Mutations in a minibinder against ADP-ribosylation factor GTPase-activating protein 1

The target is ADP-ribosylation factor GTPase-activating protein 1.

Target sequence: MASPRTRRVLQELKPHDENNKCFECGTHNPQWVSVTYGIWICLECSGKHRGLGVHLSFVRSVTMDKWKDIELDKMKVGGNRNARIFFEAQPDWDDTMTIQQKYNTKAAALYRDRISALAQGKPWDEKKSAQNFKSSLISQPSQSSALL

Starting minibinder sequence: QLYLNRAMAENPDELSRAQQIVLLYRAFKAFNRRGEFALGNQVMRLAMSLAEDEDELAEIVEAGEDEEDEELDEEEFQELRRAARALLRRARQQ

Co-folded model of the target and the binder:
């Protein structure tokens, strides 16, 4: 169960930054999050995020899970509004894509690195994040044939 | 907790609301651990419908949770799966 401190932090975040509606489908009062992107999601979409695998999206229940401090920090620097603004600016992201398609994009890889850096109190290095994404394509032969 | 899962599989009608919620939460964790996310969502949705709100749900699962979060062997998992599916089937009849 989430600690009293954890519940207080999340309660303070929820009424802001468009967090009161599921990032994926707009269902009101989401009770789940993906800490990887700092986004609030409903039960249905949380199951789809779990299907991505923990390396692409790490799901937590707001109330039923125990939270680490770094996970709370990711939520503090994230929020649904920040994620929406970031992804809307990305050429390979489109709201009509499936969750599987969305979170396998370069845009998603960049945002994972951005959230991680900001949660640690570090500036985000976009060039390094883009280089890391290119390196991950090379280690996946089925994708390495694609033009970068 | 093997004996609780077995009792649930045999007589789901005899469990209290709180006991059903605890079993469904354990099934949710077990299904997610095994990648059965659609079943996990179904049992969690039922647990949420049985609870009055999110705070009660969290309190019930915390109170009913063993301090041992035991790994289930295949037999234990199948018994838990059968019990959870019985509760899902019963809920559809209502």
């Amino acid at each position: 169960m989430a600690s009293p401190r954890t519940r207080r932090v999340l309660q303070e975040l929820k009424p802001h930054d468009e967090n009161n509606k599921c990032f994926e489908c707009g269902t009101h009062n989401p009770q789940w999050v993906s800490v990887t992107y700092g986004i609030w999601i409903c039960l249905e979409c949380s199951g789809k995020h779990r299907g991505l695998g923990v390396h692409l999206s790490f799901v937590r229940s707001v109330t039923m899970d125990k939270w680490k401090d770094i996970e709370l920090d990711k939520m503090k620097v994230g929020g649904n509004r920040n994620a929406r603004i970031f992804f809307e600016a990305q050429p390979d992201w489109d709201d009509t894509m499936t969750i599987q398609q969305k979170y396998n994009t370069k845009a998603a890889a960049l945002y994972r690195d951005r959230i991680s850096a900001l949660a640690q109190g570090k500036p985000w290095d976009e060039k390094k994040s883009a280089q890391n994404f290119k390196s991950s394509l090379i280690s996946q032969p089925s994708q390495s044939s694609a033009l970068l | 907790q093997l004996y609780l899962n077995r009792a649930m599989a045999e007589n789901p009608d005899e469990l209290s609301r709180a006991q059903q919620i605890v079993l469904l939460y354990r099934a949710f964790k077990a299904f997610n651990r095994r990648g059965e996310f659609a079943l996990g969502n179904q049992v969690m949705r039922l647990a949420m419908s049985l609870a009055e709100d999110e705070d009660e749900l969290a309190e019930i699962v915390e109170a009913g949770e063993d301090e041992e979060d035991e790994e289930l062997d295949e037999e234990e998992f199948q018994e838990l799966r059968r019990a959870a599916r019985a509760l899902l089937r019963r809920a559809r009849q209502q």

All structures and binding outcomes described here are computed predictions, not assay measurements.

The first design carries F37K. In the starting binder, Phe37 lies in helix 3 and rests against target Arg50 and Gly51. The predicted effect on binding is strongly unfavorable, and the starting sequence remains the parent. No reliable bound arrangement emerges. Lysine probably fails to replace the flat ring, which can lie close to a glycine, and it brings a positive charge next to the arginine.

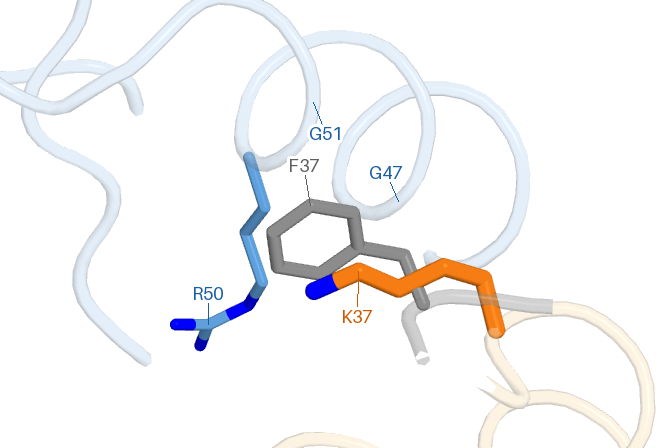
F37K near target Gly47, Arg50 and Gly51, with the old side chain in gray, the new one in orange and target residues in blue. Dashes in these pictures mark polar contacts in a single prediction; the discussion ignores those that don't recur across predictions.

N41G/R45G/E54D alters helices 3 and 4. Binder Asn41 and Arg45 both touch target Leu43, with Asn41 hydrogen bonding to its backbone and Arg45 forming a salt bridge to target Glu44. Binder Glu54 hydrogen bonds to target Gln31. In this mutant, modelled binding is greatly diminished, and the complex cannot be placed with confidence. The glycines remove contacting side chains and may loosen helix 3, although their share of the loss cannot be separated from that of the shorter Asp54.

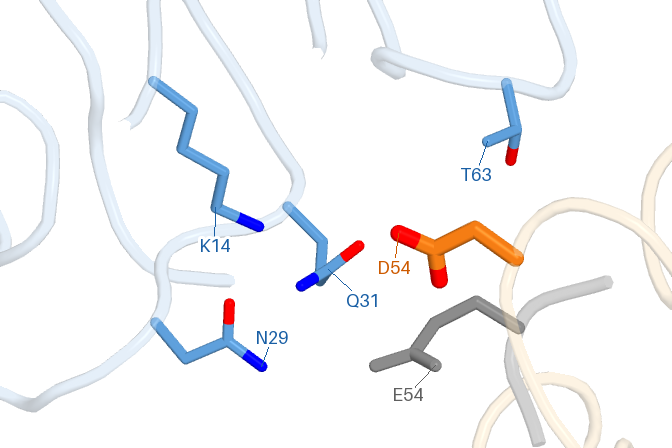
E54D with target Lys14, Asn29, Gln31 and Thr63.

F28Y adds a hydroxyl to a helix 2 ring that lies against target Trp32. Predicted affinity goes up, and this design becomes the parent. Tyr28 hydrogen bonds to both Trp32 and Arg50 of the target. The gain likely comes from reaching these polar partners while retaining an aromatic side chain of similar shape.

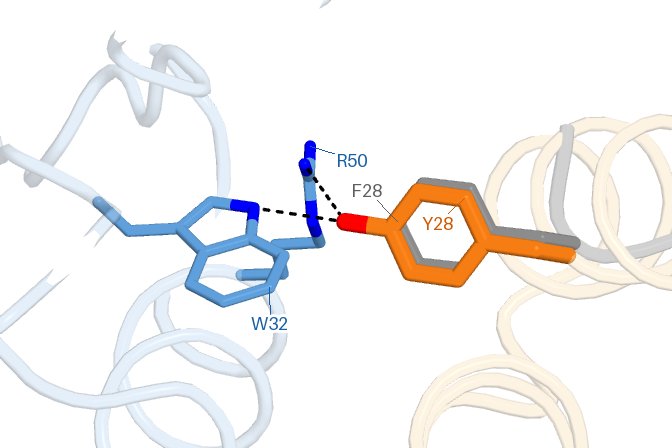
F28Y with target Trp32 and Arg50.

Y25Q/Y28K/F37L replaces three aromatic residues of the binder. Tyr25, in helix 2, contacts target Met64, Tyr28 bonds to Trp32 and Arg50, and Phe37 covers Gly47, Arg50 and Gly51 in the current parent. The computed effect is highly unfavorable, with no dependable model of the complex. Losing so much flat surface is a plausible cause, as is a lysine near Arg50, but no single mutation can be blamed.

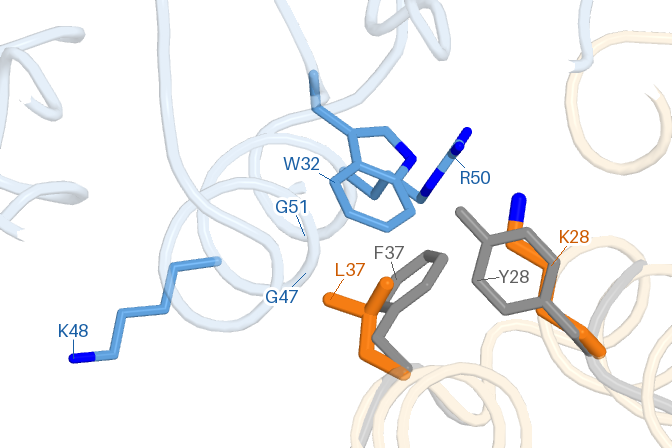
F37L and Y28K, overlaid on the parent's pose, with target Trp32, Gly47, Arg50 and Gly51.

F37S/A58Q/E62F changes the same helix 3 ring and two helix 4 residues. Binder Ala58 sits against target Met1 and Thr63, while Glu62 touches Met1 and hydrogen bonds to its backbone. Predicted binding is much weaker, and the binder's position becomes uncertain. Serine offers little of the ring's surface, glutamine may crowd the space around position 58, and a phenylalanine side chain cannot make the hydrogen bond.

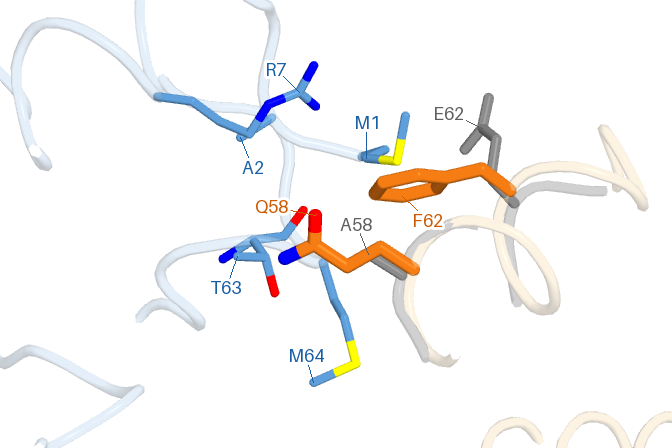
A58Q and E62F, overlaid on the parent's pose, with target Met1, Arg7, Thr63 and Met64.

Y28R/E54R/E62D substitutes three hydrogen-bonding residues, whose target partners are Trp32 and Arg50, Gln31, and the Met1 backbone, respectively. Expected affinity drops sharply, and no convincing complex forms in the model. Arg28 could be repelled by target Arg50, and Asp62 may be too short to reach Met1. The charge reversal at position 54 is not isolated.

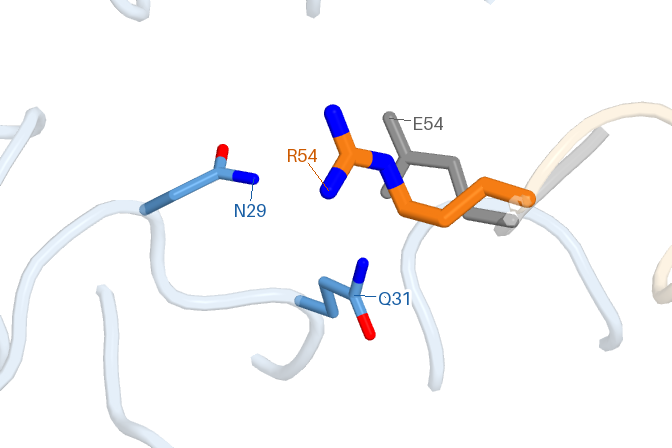
E54R, overlaid on the parent's pose, with target Asn29 and Gln31.

R45P/E54S/A58K affects the binder residues that pair with target Glu44, bond to Gln31 and lie against Met1 and Thr63. The predicted effect is very unfavorable, and the binding mode is unresolved. Proline probably disturbs helix 3 as well as removing the salt bridge. Lysine may also be too large for the alanine site.

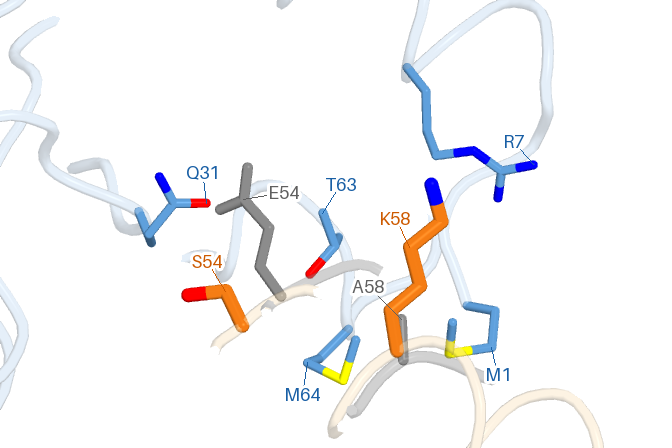
E54S and A58K with target Met1, Arg7, Gln31, Thr63 and Met64.

F37G/N41Y/R45K lies entirely in helix 3. In the parent, Phe37 covers the patch around target Arg50, Asn41 bonds to the backbone of Leu43 and Glu44, and Arg45 pairs with Glu44. Computed binding is greatly diminished, although a complex is still obtained. Lys45 keeps the salt bridge, and Tyr41 contacts Leu43 and Gly47 and bonds to Glu44, but Gly37 only grazes Arg50.

Contacts also shift elsewhere. Binder Tyr25 gains a hydrogen bond to the target's Met1 backbone, and Tyr28 bonds to Asp65 in place of Trp32, against which it now packs. Binder Asn32 loses target Arg50, and binder Met44 loses Leu43. The new contacts apparently cannot offset these losses and the missing ring.

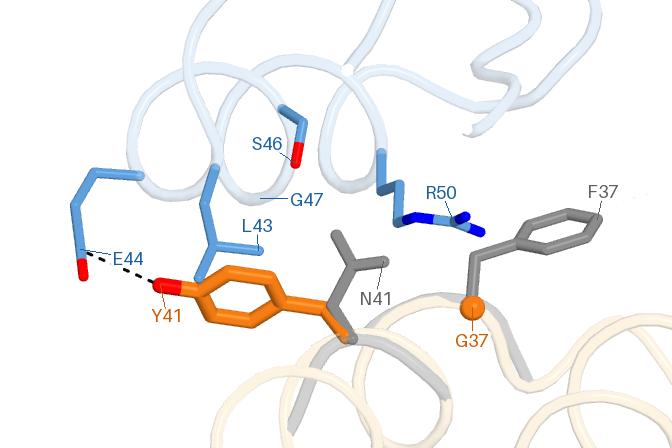
N41Y and F37G, with the parent overlaid on the variant's pose, near target Leu43, Glu44, Gly47 and Arg50.

E59K reverses the charge of a helix 4 residue that only brushes target Met1. Predicted affinity stays about the same, and the mutation is not carried forward. Lys59 does pack against Met1, but this apparently peripheral contact seems to add little.

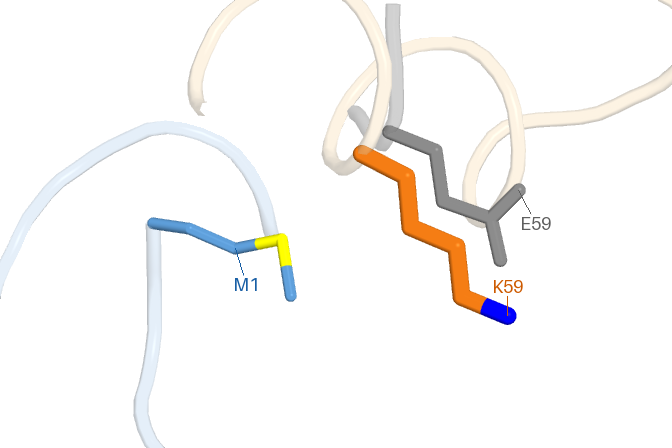
E59K with target Met1.

F37Y adds a hydroxyl to the binder ring over target Gly47, Arg50 and Gly51. The modelled effect is essentially null, so the parent keeps phenylalanine. Tyr37 contacts the same residues and makes no new hydrogen bond. Together with F37K, this suggests that the ring is the useful feature.

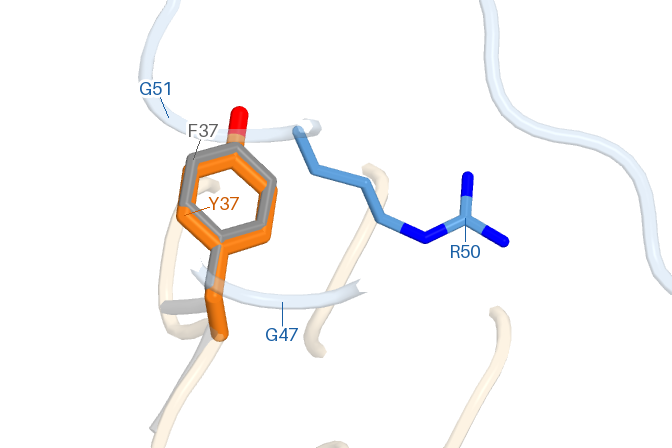
F37Y with target Gly47, Arg50 and Gly51.

Y25F/N41D/E62D makes three modest changes in shape. Binder Tyr25 contacts target Met64, Asn41 bonds to the Leu43 and Glu44 backbone, and Glu62 bonds to that of Met1. Predicted binding is severely diminished, with no trustworthy placement of the binder. Asp41 puts a negative charge near target Glu44, which may be the problem. However, E62D also appeared in an earlier unfavorable design and could contribute.

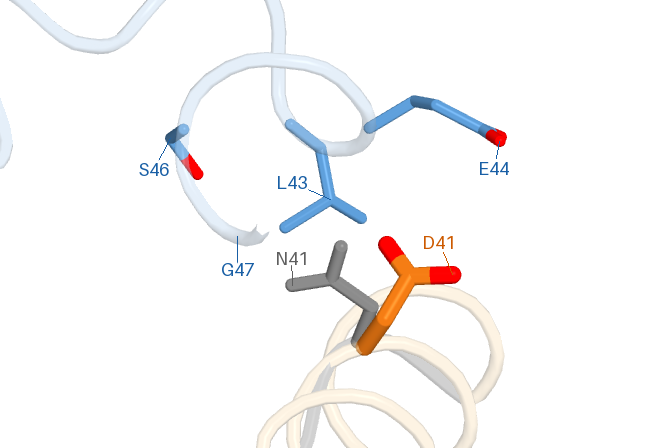
N41D, overlaid on the parent's pose, with target Leu43, Glu44, Ser46 and Gly47.

D13L/N41V/E54M replaces three polar residues with hydrophobic ones. Binder Asp13 lies in a loop without persistent target contact, whereas Asn41 and Glu54 hydrogen bond to the target's Leu43 and Glu44 backbone and to Gln31, respectively. Predicted affinity rises, and all three mutations join F28Y in the new parent. Val41 packs against Leu43 and Glu44, Met54 packs against Gln31, and Leu13 remains unengaged. The former hydrogen bonds are therefore dispensable in this combination. Nonpolar packing may serve better because it avoids stripping water from polar side chains, but the gain cannot be assigned to one mutation.

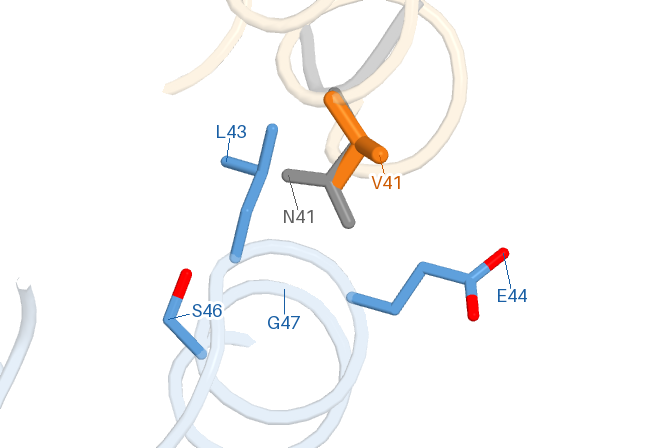
N41V with target Leu43, Glu44, Ser46 and Gly47.

E70H changes a binder loop residue that has no lasting contact with the target. Its computed effect is negligible, and the parent is retained. His70 makes no stable contact either, which likely explains the result.

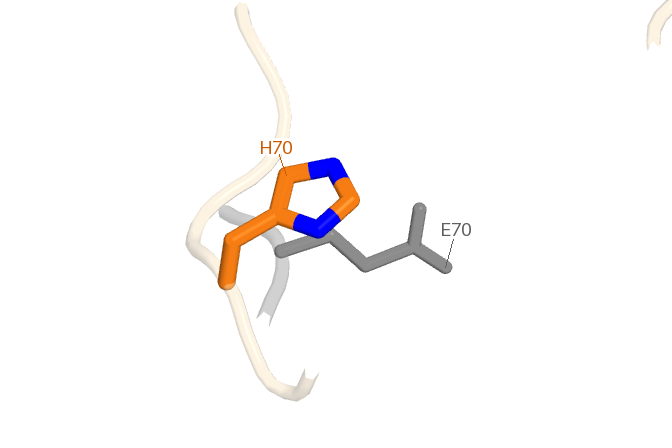
E70H, with no target residue near enough to be shown.

Y25L/D55K/V61M involves helices 2 and 4. Binder Tyr25 rests on target Met64, Val61 now only skims it, and Asp55 lightly touches Arg7 and Thr63. Predicted binding is roughly preserved, and the mutations are not adopted. Leu25 retains little contact with Met64, and Lys55 has no consistent partner. Binder Met61, Met54 and Ala58 now pack against Met64, while Leu57 loses it, and binder Glu65 gains a salt bridge to target Lys66. The gains and losses appear to cancel, suggesting that Met64 can be covered in more than one way.

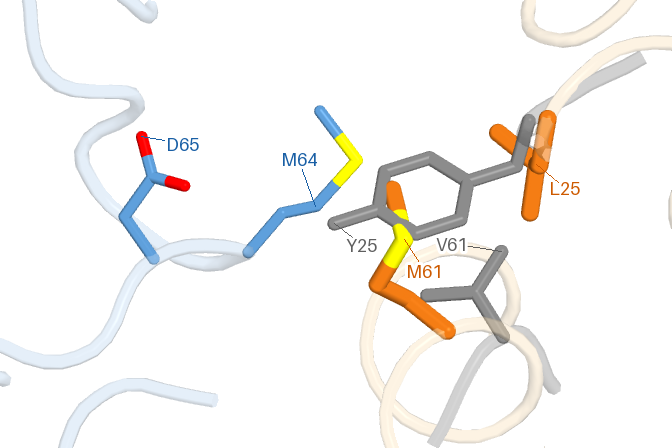
Y25L and V61M with target Met64 and Asp65.

N32W/R45D/A58V changes one residue in each contacting helix. Binder Asn32 lies against target Arg50, Arg45 pairs with Glu44, and Ala58 contacts Met1 and Thr63. Expected affinity falls steeply, and the model yields no credible complex. Asp45 probably turns attraction to Glu44 into repulsion, while tryptophan and valine may be too bulky for their sites. These effects are not tested separately.

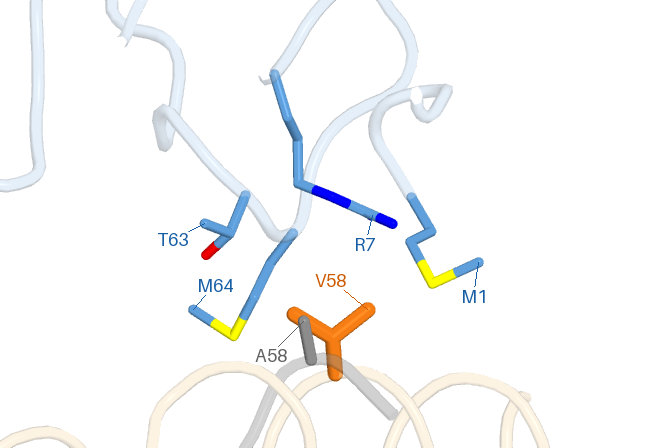
A58V with target Met1, Arg7, Thr63 and Met64.

The best design overall is D13L/F28Y/N41V/E54M. Its predicted binding is far better than that of the starting sequence, and its interface is modelled with confidence.

Final minibinder sequence: QLYLNRAMAENPLELSRAQQIVLLYRAYKAFNRRGEFALGVQVMRLAMSLAEDMDELAEIVEAGEDEEDEELDEEEFQELRRAARALLRRARQQ

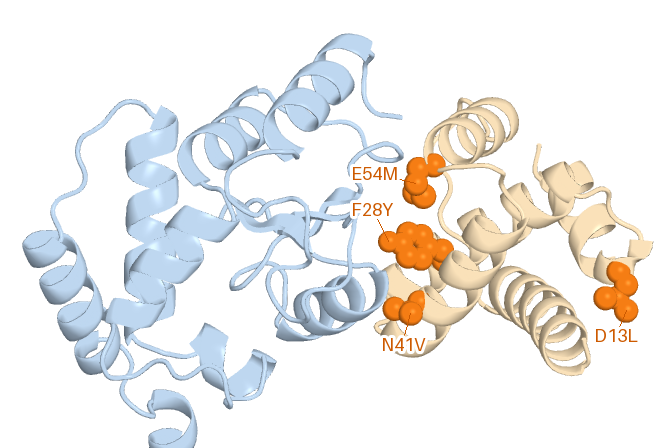
The final complex, with the target in pale blue, the binder in pale orange and the side chains that differ from the start as orange spheres.

The predictions favor a binder with aromatic residues on either side of target Arg50. Tyrosine suits position 28, where it bonds to Trp32 and Arg50, and either phenylalanine or tyrosine suits position 37, over Gly47, Arg50 and Gly51. These preferences rest on single mutations and are the best supported. Valine at 41, against target Leu43 and Glu44, and methionine at 54, against Gln31, are favored as part of a combination.

The remaining interface is largely nonpolar. Binder Met44 contacts target Trp32, Leu43 and Met64, Met48 adds to the cover of Trp32, and Tyr25 and Leu57 lie against Met64. The favored designs also keep Asn32 beside target Arg50, a positive residue at 45 opposite Glu44, a small alanine at 58 near Met1 and Thr63, and Glu62 reaching the Met1 backbone. The tested changes at binder positions 59 and 70 make little predicted difference.

The clearest thing to avoid is lysine in place of the ring at 37. On the weaker evidence of combined mutations, the predictions also disfavor other nonaromatic residues there, positive charge at 28, negative charge at 41 or 45, glycine or proline at the contact positions of helix 3, larger residues at 58 and replacement of Glu62.